Interviewer: Which surface does the binder cover on our target, the putative ribosomal N-acetyltransferase YdaF from Thermomonosporaceae?

The target sequence is MAMTTPARFVHSLGPDAALLLRTPAIAEAFHELLAANQERLARWDPGACPVPLTLENTRARLETNLRAALDGTQVPVAIATPRPGGWRLVGAANLRVSGRSGEVGYWIDAGHEGRGLVTRTVAVLLDHGFGTLGLQRVILSTAAANHRSRAVADRLGFTLIAGPDRPPAEVVYRLLAGEWTGALSG

The starting minibinder is MTKDEKEYEKLEKEEDELQEEAFKILMSYPPGDEGDPEQKEKLRELIEKMLEVSKKMIKIKEKQ

The predicted pose of the binder on its target:
């Protein structure tokens, strides 16, 4: 099945989901996932897809992401659900790091919304960012009309600090280190 | 299995082991200037090897 990888190691999010580091080894599966969501990503997260969207450019993006992880400037993960013999990729997230600030971005396949997968993923990234990386703040930007993304921000305790001005408009949320109490604890 | 299929499976196993170790370092230790230089160098070695393994896997797939 498309979007499936046989990777044996994952970071567990519970019985129904896991995170994988985004590496060129998952390029074919990740490219299929991007292609299947291309129109929605162009609308809600225009930077998510390489331009043009080709397998070669997907591999190059994954290599760039991995080198950024080495530099300490990104934490690039894919969200996966279990399949016989492997994992189905269903979404992605990234924590971008600059100084003591972070910015989190994420998206998920439409067929996998409503299961708390993004919330659990971002909580792991926030624990890492505030705990391990010592970040003072994390920013989340999303389209004003992207109600599902905004609900994730609200659920995790982010504060709306900018927007909307007018369509097409983005809103900006912020979470301060002192406001974060740990994954799903509060 | 063909010779190429055996080599590809070997590379998949190697990639999985490299990812496990790299992800553990990435998520468990302070990165950046305040991180342990030995762990940062280890992460660098793992990532460069993962990229090398990926290139080999791609070459095998392109022959098929």
């Amino acid at each position: 099945m498309a979007m499936t990888t046989p990777a044996r190691f994952v970071h567990s999010l519970g019985p129904d989901a896991a995170l994988l580091l985004r590496t060129p080894a998952i390029a074919e599966a990740f490219h299929e996932l991007l292609a299947a969501n291309q129109e929605r990503l162009a609308r809600w997260d225009p930077g998510a897809c390489p331009v043009p969207l080709t397998l070669e450019n997907t591999r190059a993006r994954l290599e760039t992401n991995l080198r950024a992880a080495l530099d300490g400037t990104q934490v690039p993960v894919a969200i996966a659900t279990p399949r016989p013999g492997g994992w189905r990729l269903v979404g992605a997230a990234n924590l971008r790091v600059s100084g003591r600030s972070g910015e989190v971005g994420y998206w998920i396949d439409a067929g996998h919304e409503g299961r708390g997968l993004v919330t659990r993923t971002v909580a792991v990234l926030l624990d890492h960012g505030f705990g391990t990386l010592g970040l003072q703040r994390v920013i989340l930007s999303t389209a004003a009309a992207n109600h599902r993304s905004r609900a994730v921000a609200d659920r995790l305790g982010f504060t709306l600090i900018a927007g909307p001005d007018r369509p097409p408009a983005e809103v900006v949320y912020r979470l301060l280190a002192g406001e974060w109490t740990g994954a799903l604890s509060g | 299995m063909t010779k190429d299929e055996k080599e590809y499976e070997k590379l998949e196993k190697e990639e999985d082991e490299l990812q496990e170790e790299a992800f553990k370092i990435l998520m468990s230790y302070p990165p950046g200037d305040e991180g342990d230089p030995e762990q940062k160098e280890k992460l660098r070695e793992l990532i460069e090897k993962m990229l090398e393994v990926s290139k080999k896997m791609i070459k095998i797939k392109e022959k098929q």

Designer: The binder's first helix lies across a hydrophobic patch formed by the target's L19, L20, L21 and V77. Its second follows a target helix from R59 to L70. All structures and binding outcomes here are computed predictions, not measurements.

Interviewer: Do the binder mutations L43->M and K61->P strengthen or weaken the complex?

Designer: They are predicted to weaken it. M43 still touches target L70, but P61 loses the salt bridge to target E28, and proline may disturb the second helix. The two effects can't be separated. The starting design remains the baseline until a variant beats it.

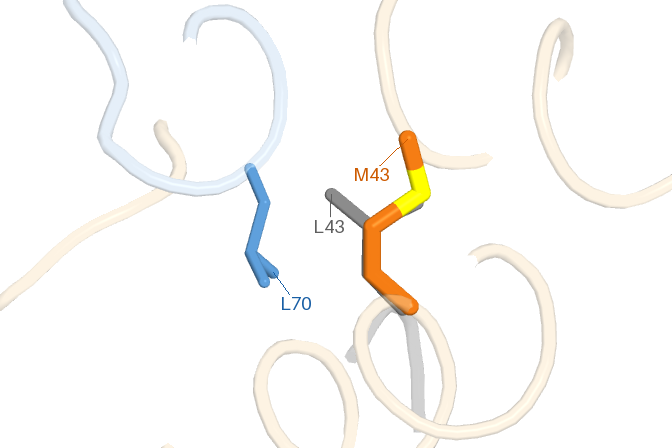
L43->M beside target L70, with the old side chain gray, the new one orange and target residues blue. The close-ups each come from a single predicted structure, whose polar contacts are dashed; only those that persist from model to model count as bonds in the text.

Interviewer: Does E20->Y improve recognition?

Designer: Yes, predicted recognition improves. The first-helix glutamate has no lasting contact, whereas tyrosine rests against the target's R8, F9 and V10. Its ring probably buries loop surface that was going unused. Y20 joins the baseline.

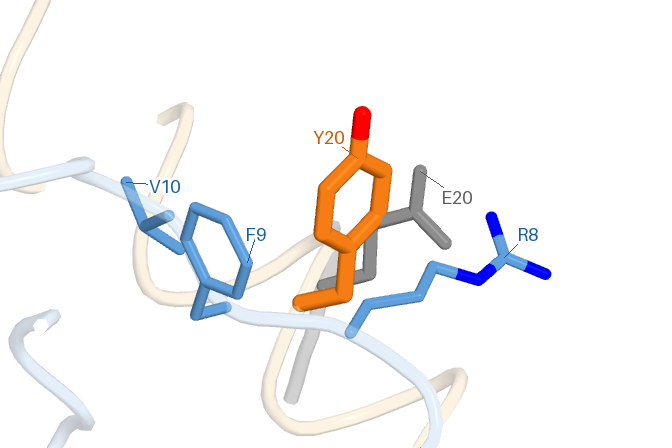
E20->Y with target R8, F9 and V10.

Interviewer: Is F23->N likely to be harmful?

Designer: Yes, likely very harmful to binding. F23, on the first helix, contacts the target's V10, L19, L20, L21 and V77; with asparagine, no reliable bound arrangement emerges. A polar amide presumably suits this greasy patch poorly.

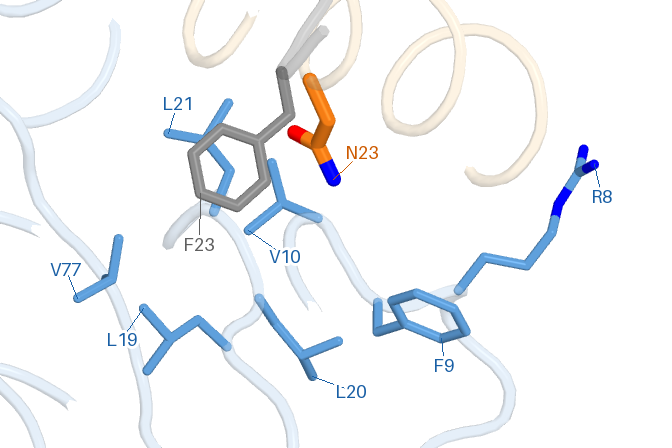
F23->N with target V10, L19, L20, L21 and V77.

Interviewer: Tell me if Q19->S compromises binding.

Designer: No, predicted binding is intact. Glutamine touches target L21 and hydrogen-bonds to its backbone, while serine does both with target T23. The exchange seems even, and Q19 stays.

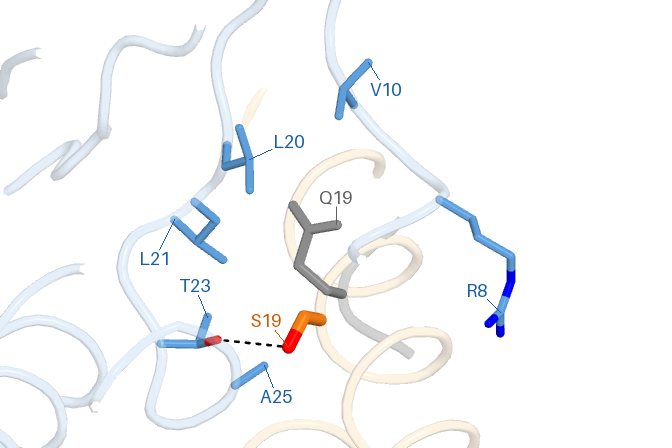
Q19->S near target L21 and T23.

Interviewer: Is binding stronger or weaker with E17->D?

Designer: Neither; it is modelled as about equal. The shorter acid trades a salt bridge with target R8 for contact with target F9, so that bridge looks dispensable.

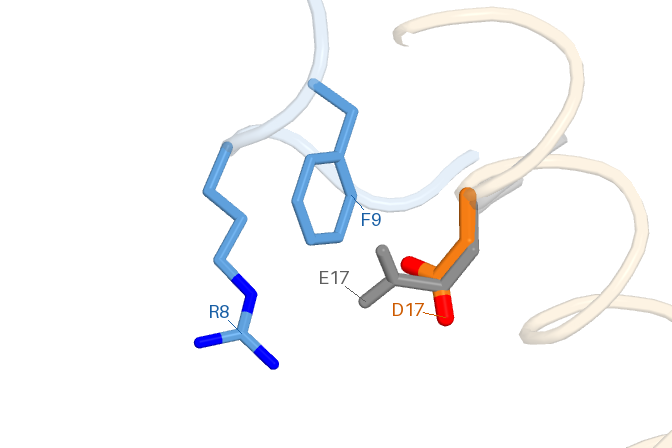
E17->D with target R8 and F9.

Interviewer: Is combining E15->W, K40->L, R44->L and S54->Y an improvement or a regression?

Designer: A large predicted regression, with no dependable docking. In the baseline, E15 hydrogen-bonds to target T23, R44 and more faintly K40 touch target L70, and S54 grazes target P24 and A25. The new rings may crowd that loop, but no mutation is isolated.

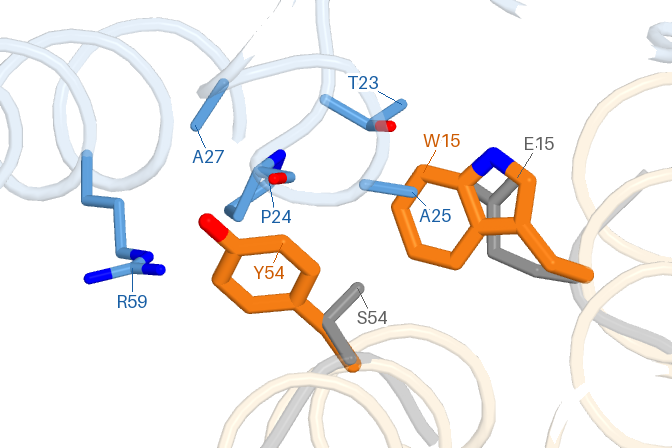
S54->Y and E15->W laid onto the baseline's pose, near target T23, P24 and A25.

Interviewer: Do D16->Y and P37->A strengthen or weaken the complex?

Designer: Neither, in the prediction. Aspartate touches target A7 and hydrogen-bonds to the backbone of target R8; tyrosine instead meets target M3 and I26. Position 37 has no persistent contact either way. Neither mutation is kept.

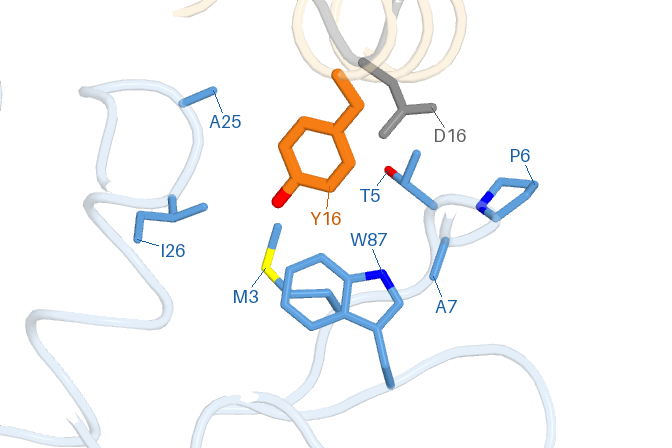
D16->Y near target M3, A7 and I26.

Interviewer: Do Q19->N, F23->W, L26->A and E48->K improve recognition?

Designer: No, predicted recognition worsens sharply, and the binder's placement becomes uncertain. The mutations affect Q19's bond to target L21, F23's hydrophobic seat, L26's contact with target A69 and E48's salt bridge to target R67. Lysine could repel that arginine, though any of them might contribute.

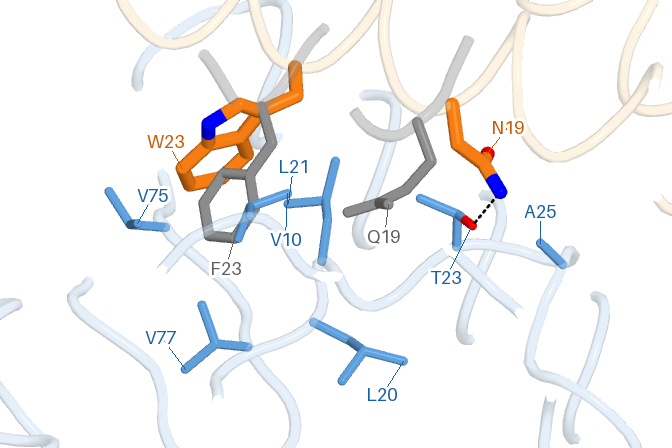
F23->W and Q19->N near target V10, L20, L21 and V77.

Interviewer: Are M27->H, Y29->Q, L51->W and K61->H likely to be harmful?

Designer: Yes, likely very harmful; the model finds no convincing complex. Beforehand, M27 lies against target H128, Y29 brushes target T132, L51 sits among target P24, E63 and L66, and K61 pairs with target E28. Tryptophan may be too bulky there, but the cause is unresolved.

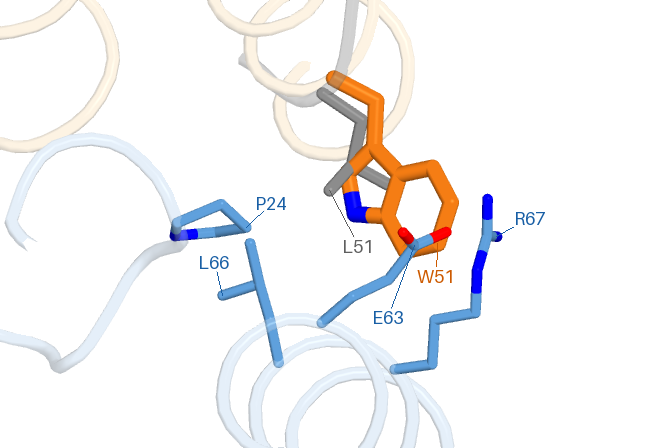
L51->W laid onto the baseline's pose, with target P24, E63, L66 and R67.

Interviewer: Tell me if E12->M with F23->P compromises binding.

Designer: Yes, predicted binding is badly compromised. Position 12 loses only a faint contact with target T4, while P23 retains just L21 of the target's patch. A mid-helix proline is the likelier culprit, since it breaks backbone hydrogen bonding.

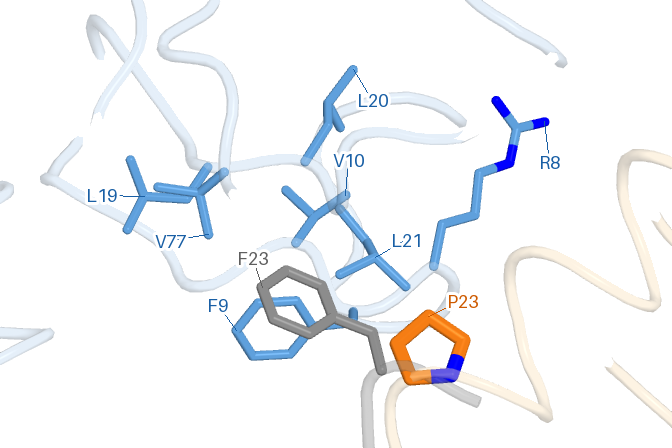
F23->P with target V10, L19, L20, L21 and V77.

Interviewer: Stronger or weaker with Q19->G and Y20->F?

Designer: Weaker, as modelled. Glycine loses the hydrogen bond to target L21, and phenylalanine keeps target F9 but not R8 or V10. Binder E15 also loses its bond to target T23. Glycine's flexibility, the missing hydroxyl or both could matter.

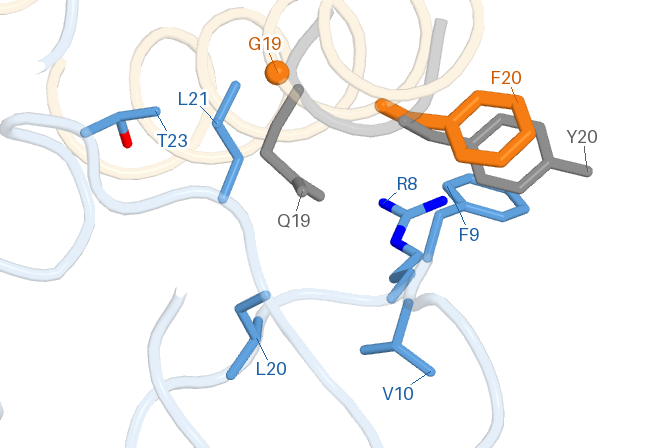
Q19->G and Y20->F near target R8, F9, V10 and L21.

Interviewer: Is F23->A an improvement or a regression?

Designer: Neither; it is predicted to perform on par. Alanine reaches only target V10 and L21, and binder Q19 moves its hydrogen bond to the backbone of target R8. The contacts don't explain this tolerance, but it suggests that asparagine's problem is polarity or poor helix propensity rather than size. F23 stays.

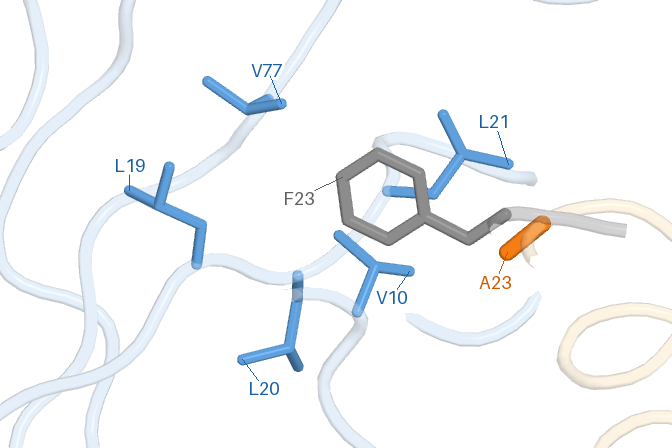
F23->A with target V10, L19, L20, L21 and V77.

Interviewer: Do D16->V and F23->I strengthen or weaken the complex?

Designer: They greatly weaken the predicted complex, leaving no trustworthy binding geometry. Valine cannot make aspartate's hydrogen bond to target R8, and isoleucine changes the shape facing the hydrophobic patch. Both branch near the backbone, which may strain the helix.

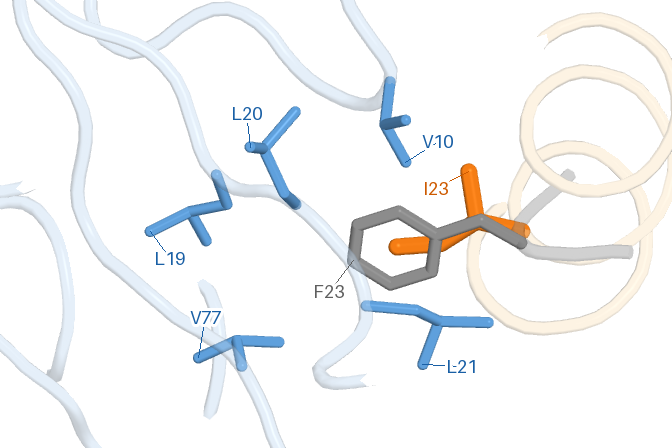
F23->I with target V10, L19, L20, L21 and V77.

Interviewer: Do F23->M, K40->Y, L51->Y and I58->L improve recognition?

Designer: No, computed recognition is far worse. M23 misses target L19 and V77, and Y51 keeps target E63 but loses P24 and L66. Y40 meets target L70, and L58 still touches target R59. Since alanine is tolerated at 23, the lost contacts there are unlikely to be the whole explanation.

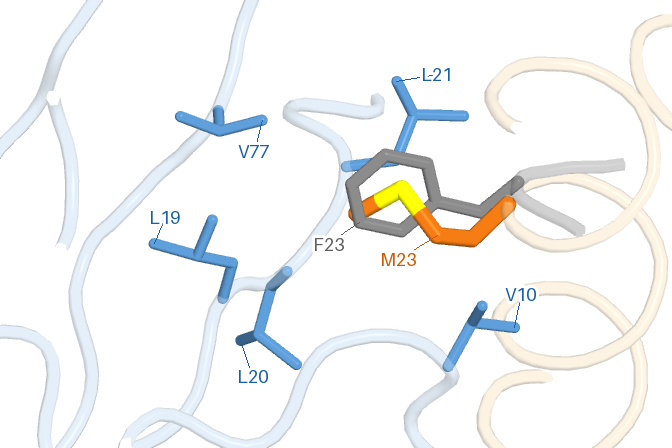
F23->M with target V10, L19, L20, L21 and V77.

Interviewer: Are Y29->I and P30->N likely to be harmful?

Designer: No, likely beneficial. Both sit in the loop between the binder's helices, where the original residues only skim the target. I29 lightly touches target H128, T132 and L133, while N30 settles against L133. Removing proline may let the loop fit better, though neither mutation is tested alone. Both enter the baseline.

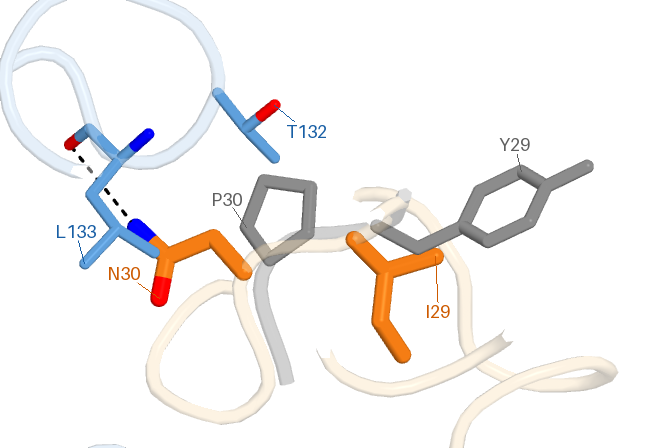
P30->N and Y29->I with target T132 and L133.

Interviewer: Tell me if S54->A compromises binding.

Designer: No, modelled binding is intact. Alanine sits more snugly than serine against target P24 and A25, but binder D16 loses its contacts with target A7 and R8. The changes may cancel, and S54 stays.

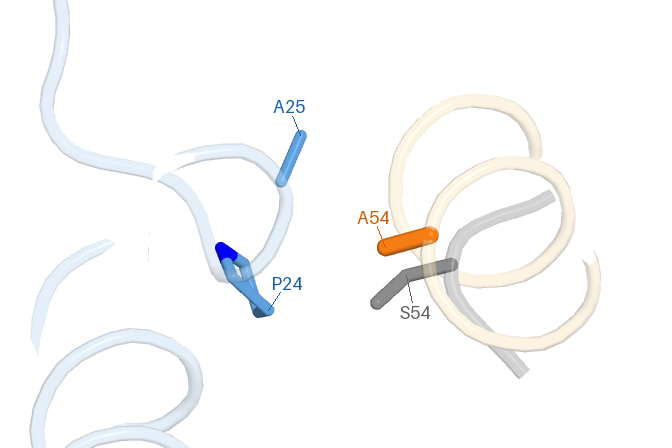
S54->A with target P24 and A25.

Interviewer: Stronger or weaker with E15->G, D16->Y, E17->D and Q19->S?

Designer: Stronger, by prediction, so all are carried forward. G15 gives up the hydrogen bond to target T23, and S19 makes one there, leaving target L21. Y16 trades target A7 and R8 for M3, T5 and A25, while D17 has no stable contact. The mutations at 16, 17 and 19 appeared in neutral variants earlier. Glycine may make room for its neighbours, but the changed loop could also matter.

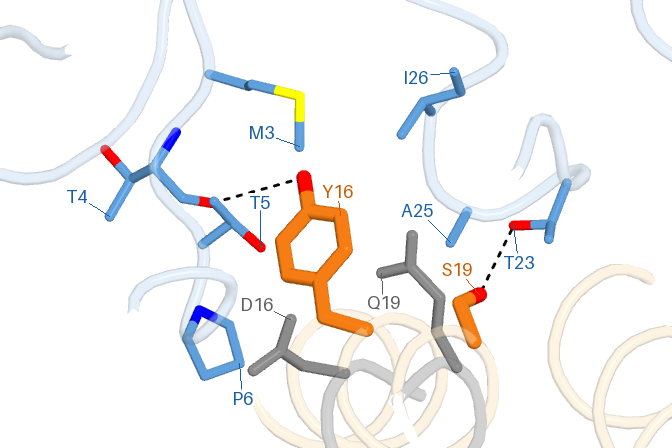
D16->Y and Q19->S near target M3, T5, T23 and A25.

Interviewer: On this baseline, is F23->N an improvement or a regression?

Designer: A predicted regression, though milder than before. Asparagine keeps target L20 and L21 but loses H11, L19 and V77. The binder shifts, and its Y16 moves to target L20, I26 and L89. Again the amide seems ill suited to the patch, and F23 stays.

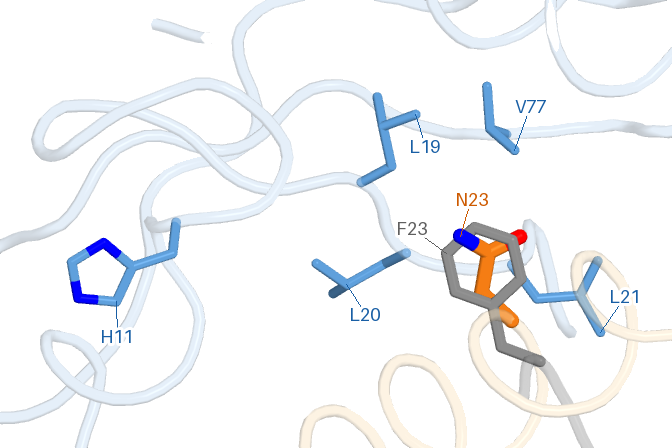
F23->N with target H11, L19, L20, L21 and V77.

Interviewer: Which design comes out best?

Designer: The one combining E15->G, D16->Y, E17->D, Q19->S, E20->Y, Y29->I and P30->N. It is predicted to bind far better than the start, with a confidently modelled interface.

Its sequence is MTKDEKEYEKLEKEGYDLSYEAFKILMSINPGDEGDPEQKEKLRELIEKMLEVSKKMIKIKEKQ

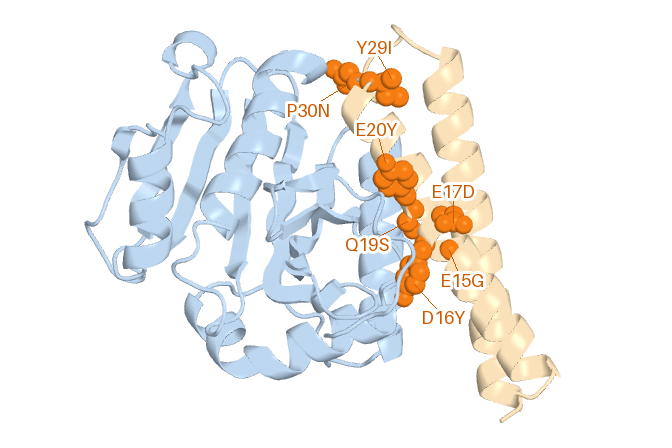
The final complex, with the target pale blue, the binder pale orange and side chains that differ from the start as orange spheres.

Interviewer: So what does this target want from a binder?

Designer: On the binder's first helix, the predictions favor tyrosine at 20 against target F9 and V10, the only gain traced to a single mutation. They favor phenylalanine at 23 over the target's leucine patch, although alanine is tolerated. Y16 against the target's N-terminal loop and a small hydrogen-bonding S19 at target T23 help as part of a set, as do I29 and N30 near target L133.

The best design also retains nonpolar L26 and M27 against target A69 and H128, nonpolar L43, I47 and M50 along target L66 and L70, and acidic E48 opposite target R67, though none is tested alone. The predictions argue against asparagine at 23 and, less certainly because other mutations accompany them, against prolines within the helices and large aromatics at 51 or 54.